Substitutions in a nanobody against a DUF3024 domain-containing protein

The surface covered by this binder was a set of beta strands and their adjoining loops on a DUF3024 domain-containing protein from Pseudomonadota. It mixed aromatic rings with small, polar and charged side chains. The binder was a 119-residue nanobody. Every structure and outcome below was computed by a predictive model, not measured.

Target sequence: MNIPDFTDSELWVVRSTLKERYGKEIEPQLADTEVVTGNDTGGMAWCPTLFWSAKGANFTIVKVGPKRYRAYFYYHPEHQLGTGIDSYDEIGDCVISVLQVEADHIRKQKISTDQNPAKTDGSPDKPDTSPLFWGD

Starting nanobody: EVQLLESGGGEVQPGGSLRLSCAASGFEDSIDMLSWYRQAPGKQREWVSVIIFGVLGLYAESVKGRFTISRDNAKNTLYLQMSSLRAEDTAVYYCAKLIFHEDGDTLYWGQGTLVTVKP

Co-folded model of the target and the binder:
């Protein structure tokens, strides 16, 4: 019952996605944690884990088998938040999902956001310069 | 006054055990986001362990299965139970607390406690 470590390719995908999301290099901490790997209350296994923090949120990706990943984020240690998906078979989907769900969570907390006045000169609207992929 | 105080270091034989403690005071969120680091002579400081979700320990590969992180909220104290100690575990051990600020996160450090594993 030995779960393989994250590959260099998997780590590259995570690092690249974090750089795109936050505009800077974020190096996830490699770790191991002992967790239940199946849907049942069966055996525990040591699982390779990535841990990082950004803008007040904390994230983990836990590799629970070959090509099986779970992701969570939290602001306080006693309250973790998931993505709504039990596990992913591609790490790229996993890291994108956890970052998108966290970004959506922040946006919902900022419903009454700053609003810039619309241009009134009769010209076509300019595109929004905010990154559309992350919803910021 | 914000303070992290490590204790429990000392000399031990290979295969021995020690329990380190980190008492936190002056923080509103007490022992939240406390972690352990260590620095061996002539090396850079390295991450060792953090407790997440209140109960789940994350560990560096070099210590997994030998070290156990835990906390006692009533005493505002983080623990590191070290077992099966080896010469390469000789280091100054620090606890650290990550605090989020508007312009970025800050990692606060204690003074450290020395662990020496004698040959």
């Amino acid at each position: 019952m030995n779960i393989p470590d994250f590959t260099d390719s998997e780590l590259w995908v995570v690092r690249s996605t974090l750089k795109e999301r936050y505009g800077k290099e974020i190096e996830p901490q490699l770790a191991d944690t002992e967790v239940v790997t199946g849907n049942d209350t069966g055996g525990m296994a040591w699982c390779p884990t990535l841990f990082w923090s950004a803008k007040g949120a904390n994230f983990t990706i836990v590799k629970v088998g070959p090509k099986r990943y779970r992701a969570y984020f939290y602001y306080h240690p006693e309250h973790q938040l998931g993505t709504g998906i039990d596990s992913y078979d591609e790490i790229g989907d996993c890291v994108i999902s956890v970052l998108q769900v966290e970004a959506d969570h922040i946006r919902k907390q900022k419903i009454s956001t700053d609003q810039n006045p619309a241009k009134t000169d009769g010209s076509p609207d300019k595109p929004d310069t905010s990154p559309l992929f992350w919803g910021d | 006054e914000v303070q992290l105080l490590e204790s429990g270091g000392g000399e031990v034989q290979p295969g021995g055990s020690l329990r380190l403690s980190c008492a936190a005071s002056g923080f509103e969120d007490s022992i939240d986001m406390l972690s352990w680091y260590r620095q061996a002579p002539g090396k850079q400081r390295e991450w060792v362990s953090v407790i997440i979700f209140g109960v789940l320990g994350l560990y560096a590969e070099s210590v997994k299965g030998r070290f156990t992180i835990s906390r006692d909220n009533a005493k505002n104290t983080l623990y590191l139970q070290m077992s099966s100690l080896r010469a390469e575990d000789t280091a100054v051990y620090y606890c650290a607390k990550l605090i989020f600020h508007e312009d970025g996160d800050t990692l606060y450090w204690g003074q450290g406690t020395l662990v020496t594993v004698k040959p």

Numbering runs sequentially along each chain, without an antibody scheme. In the starting model, the nanobody's CDR2 loop lay along the target strand around Asp32 and reached over to target Pro77, with further contacts from CDR1, CDR3 and the framework. A script chose the substitutions, all in the binder, and applied each step to the best design so far.

1. With the starting design as the baseline, p.Gly54Ala plus p.Leu58Ile sharply lowered predicted affinity. Binder Gly54 had made a backbone hydrogen bond with target Pro77, and binder Leu58 had rested against target Ala31, Thr33, Thr49 and Phe51. The variant could not be placed reliably, so its contacts were unknown. Isoleucine branches closer to the backbone than leucine and may have fitted that patch poorly, but neither CDR2 substitution was tested alone.

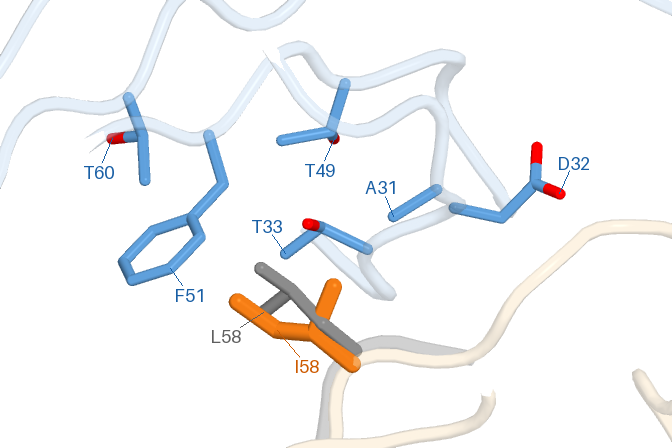
The p.Leu58Ile site near target Ala31, Thr33, Thr49 and Phe51, with the old side chain gray, the new one orange and target residues blue. Each close-up shows one of several predicted models, with close polar atoms joined by dashes; the text goes by what most predictions agree on, which may be fewer bonds.

2. Binding-wise, the variant with p.Phe53Thr and p.Gly57Ala was predicted to be severely impaired. In CDR2, Phe53 had lain against target Tyr74 and Gln80 and shared a backbone hydrogen bond with target Pro77, while the Gly57 backbone had bonded to target Thr33. No dependable complex emerged, and this step could not distinguish the loss of a ring from the addition of a methyl group.

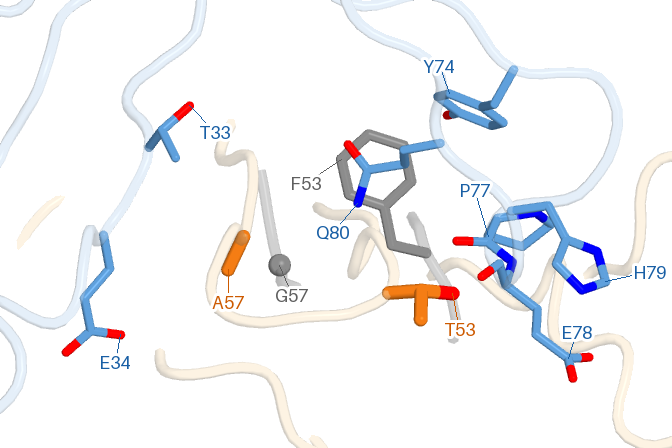
The p.Phe53Thr and p.Gly57Ala sites with target Thr33, Tyr74, Pro77 and Gln80.

3. According to the structural model, p.Gly57Ala alone greatly decreased binding, again leaving no trustworthy pose. It was therefore enough to account for the previous result. Glycine allows close approach and backbone angles that other residues resist, and either property may have been needed for the hydrogen bond to target Thr33.

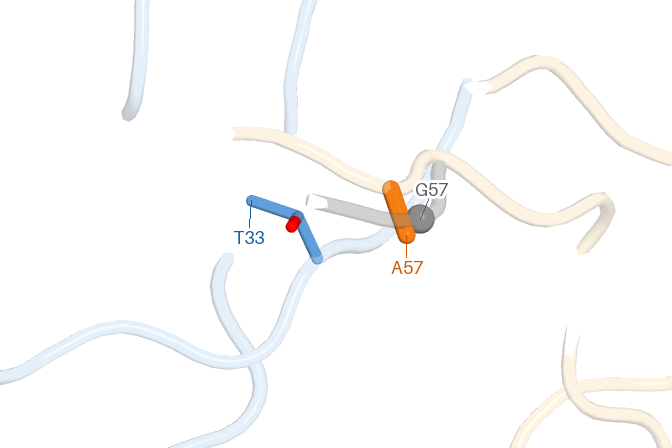
The p.Gly57Ala site beside target Thr33.

4. The pair p.Val50Ala and p.Leu58Asp was flagged for a large predicted affinity loss. Binder Val50, in CDR2, had only grazed target Phe51, whereas binder Leu58 had covered that ring and its small neighbors. The variant's position was unresolved. Burying a carboxylate on a largely nonpolar patch was a plausible cost, although the shortening at position 50 could also have contributed.

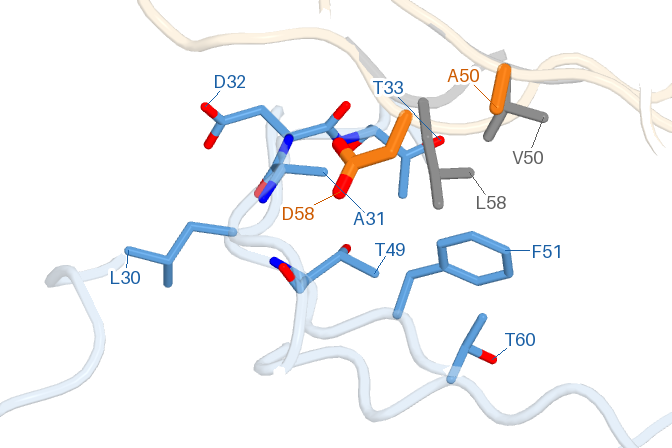
The p.Val50Ala and p.Leu58Asp variant laid onto the earlier pose, with target Ala31, Thr33, Thr49 and Phe51.

5. Relative to the best design so far, still the starting one, p.Tyr59Val strongly lowered computed affinity. This CDR2 tyrosine had paired its backbone with that of target Asp32 and leaned on target Trp46. Valine can make the same backbone bond, so the missing aromatic surface seemed the likelier cause, though there was no reliable structure to check.

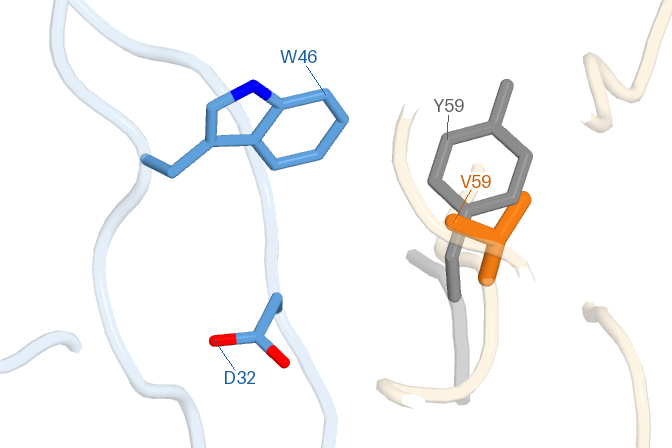
The p.Tyr59Val variant superimposed on the earlier pose, beside target Asp32 and Trp46.

6. In modelled binding, the variant carrying p.Asp32Val and p.Leu98Ser was badly impaired. Binder Asp32 in CDR1 had touched target Pro77, and binder Leu98 in CDR3 had just brushed target Ser53. The model found no convincing arrangement afterward. Such modest contacts did not explain so large a drop.

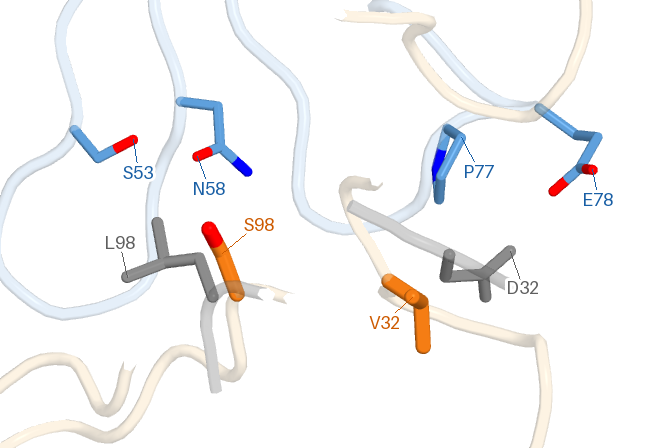
The p.Asp32Val and p.Leu98Ser variant placed on the earlier pose, with target Ser53, Asn58, Pro77 and Glu78.

7. The model indicated that p.Asp105Arg greatly decreased binding. Binder Asp105, in CDR3, had made no consistent contact with the target, and the variant could not be positioned with confidence. Reversing the charge might have disturbed the loop, but the contacts offered no explanation.

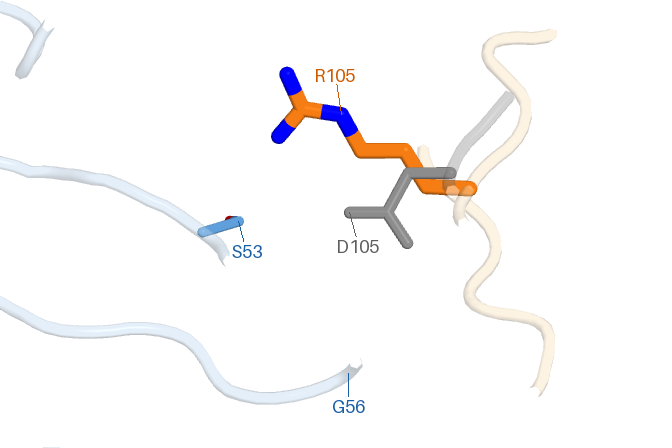
The p.Asp105Arg site with target Ser53 and Gly56.

8. The flag on p.Val50Tyr with p.Gly54Ser was a large expected loss of affinity. Before the change, binder Val50 had lightly met target Phe51, and binder Gly54 had bonded to the backbone of target Pro77. No credible pose remained. A bulky tyrosine may have crowded the interface, but its effect could not be separated from the serine's.

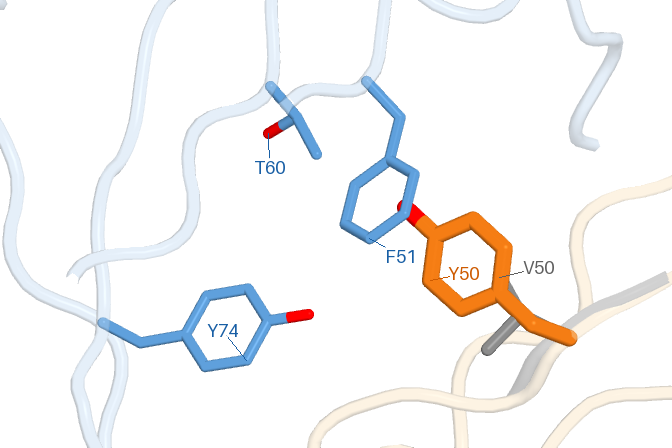
The p.Val50Tyr site, with the variant laid onto the earlier pose, near target Phe51, Thr60 and Tyr74.

9. Against the starting design, p.Ile31Pro plus p.Met33Thr raised predicted affinity. In CDR1, Ile31 had lacked a steady partner, whereas Pro31 rested on target His76. Binder Met33 had touched target Phe51 and Asn58, and the threonine kept the Phe51 contact while hydrogen bonding to Asn58. Proline may have steadied the loop, and a hydroxyl suits an amide partner, but the credit belonged to the pair. Both were carried forward.

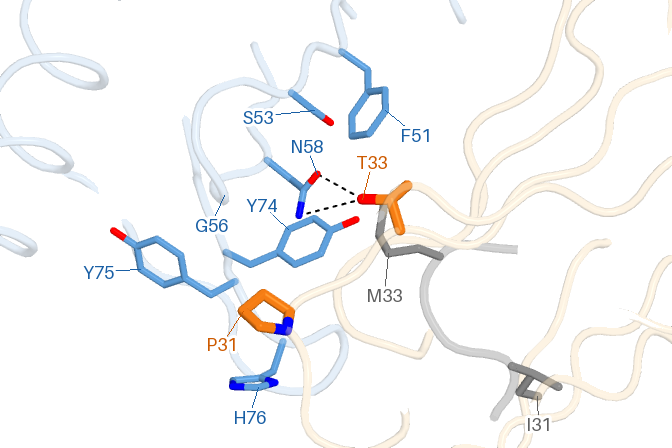
The p.Ile31Pro and p.Met33Thr sites with target Phe51, Asn58 and His76.

10. Binding-wise, the p.Ile52Leu variant was predicted to be improved over that new design. In CDR2, Ile52 had contacted target Phe51 and Tyr74, and leucine reached target Asn58 as well. Binder Leu56 also gained contact with target Tyr74. Meanwhile, binder Phe53 left target Tyr72, and binder Phe53 and Gly54 lost their backbone bonds to target Pro77. Moving the side-chain branch outward apparently allowed packing that outweighed those losses. Leu52 was kept.

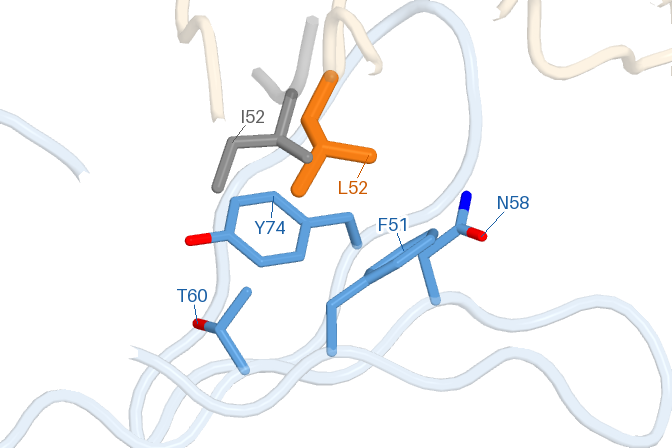
The p.Ile52Leu site among target Phe51, Asn58, Thr60 and Tyr74.

11. According to the model, p.Asp32Trp greatly decreased binding compared with the best design so far. Binder Asp32 had by now only skimmed target His76. Tryptophan lay against target His76 and Pro77 and made a backbone bond with target Tyr75. Binder Pro31 and Phe100 gained contacts with target Tyr75 and Asn58, respectively, and binder Phe53 regained its bond to Pro77. However, binder Leu52 lost target Phe51 and Asn58, and binder Leu56 lost target Tyr74. The large ring may have bought loop contacts at the expense of more valuable packing on the strands.

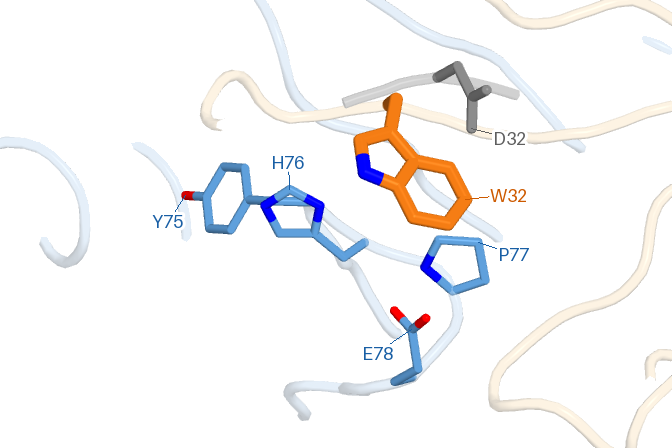
The p.Asp32Trp site with target Tyr75, His76, Pro77 and Glu78.

12. Combining p.Asp32Arg with p.Tyr59Leu drew a flag for a large computed affinity loss. Binder Asp32 had made only glancing contact with target His76, while binder Tyr59 had engaged target Asp32 and Trp46. The new placement was too uncertain to read. Losing the tyrosine ring would fit step 5, but the arginine could also have been responsible.

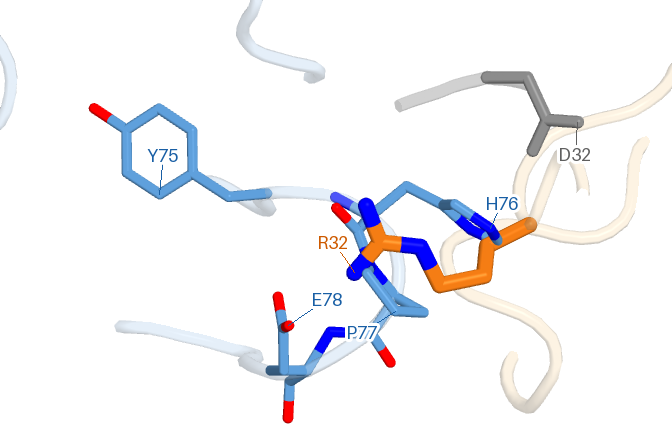
The p.Asp32Arg site, with the variant overlaid on the earlier pose, near target Tyr75, His76, Pro77 and Glu78.

13. With the best design so far as the baseline, p.Phe53Thr plus p.Gly54Pro raised predicted affinity. Binder position 53 exchanged target Tyr74 and Gln80 for Glu78 and His79. Binder Gly54 had been left without a stable contact, and proline now met target Glu78. Binder Thr33 gained packing against target Asn58, binder Leu52 lost target Phe51, and binder Glu61 no longer sat near the similarly charged target Asp5. The pair may have set the CDR2 turn in a shape suited to the target loop. Both were retained, showing that neither original residue was indispensable in this background.

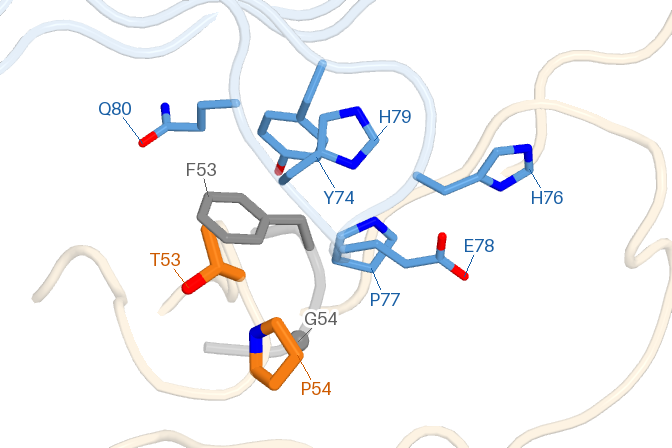
The p.Phe53Thr and p.Gly54Pro sites with target Tyr74, Glu78, His79 and Gln80.

14. In expected binding, the variant with p.Asp29Ser and p.Ser30Leu was essentially unchanged. Both original CDR1 residues had only brushed target His76, and neither replacement found a lasting partner, although binder Leu52 recovered target Phe51. These positions seemed peripheral, and the substitutions were not kept.

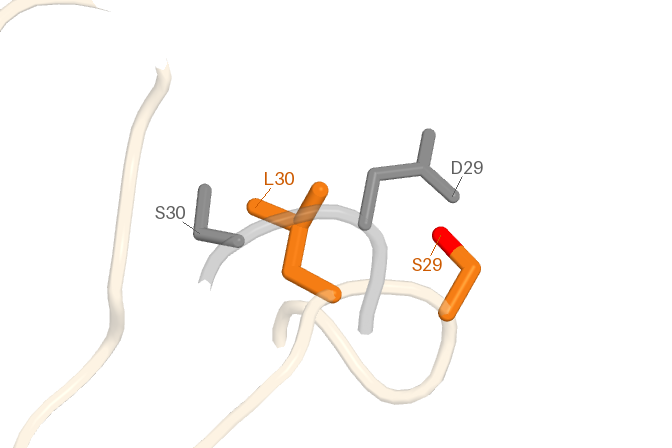
The p.Asp29Ser and p.Ser30Leu sites, with no target residue close enough to be drawn.

15. The structural model suggested that p.Glu28Thr with p.Val50His greatly decreased binding. Binder position 28, in CDR1, lost a faint contact with target His76. At binder position 50, histidine kept valine's contact with target Phe51 and added a hydrogen bond to target Gln29, but binder Thr33 lost its packing against target Asn58. A larger, more polar ring may have cost more than the new bond returned, though it was not tested alone.

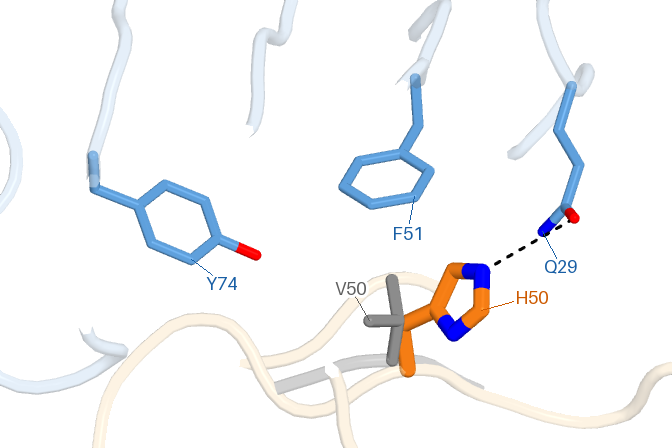
The p.Val50His site with target Gln29, Phe51 and Tyr74.

The best design overall came from step 13 and carried p.Ile31Pro, p.Met33Thr, p.Ile52Leu, p.Phe53Thr and p.Gly54Pro. Its predicted binding was far better than the starting nanobody's, and its interface was modelled with confidence.

Final nanobody: EVQLLESGGGEVQPGGSLRLSCAASGFEDSPDTLSWYRQAPGKQREWVSVILTPVLGLYAESVKGRFTISRDNAKNTLYLQMSSLRAEDTAVYYCAKLIFHEDGDTLYWGQGTLVTVKP

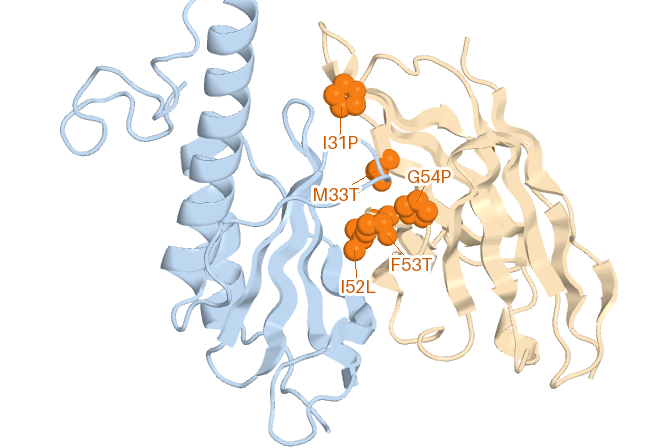
The whole final complex, with the target pale blue, the binder pale orange and side chains that differ from the start as orange spheres.

Along the target's strands, the predictions favored keeping binder Gly57 next to target Thr33, nonpolar Leu58 over target Ala31, Thr49 and Phe51, and aromatic Tyr59 against target Trp46. The framework accompanied this segment, with binder Trp47 on target Gln29 and Ala31 and binder Lys64 in a salt bridge with target Asp32. Nearby, they favored moderate aliphatic side chains: binder Val50 on target Phe51, and binder Leu52, which in the final model met target Thr60, Tyr74 and Gln80.

Toward the target's loops, they favored proline paired with threonine. Binder Pro31 and Thr33 together covered target Gly56, Asn58, Tyr74 and Tyr75, while binder Thr53 and Pro54 covered target Glu78 and His79. Binder Asp32 stayed, ending with hydrogen bonds to target Asn58, Tyr75 and His76.

The clearest things to avoid, each predicted to be damaging alone, were alanine at binder position 57, valine at 59, tryptophan at 32 and arginine at 105. Replacements of binder Val50 and Leu58 were also disfavored, though only tested in pairs. Extra contacts or hydrogen bonds did not by themselves mean better predicted binding.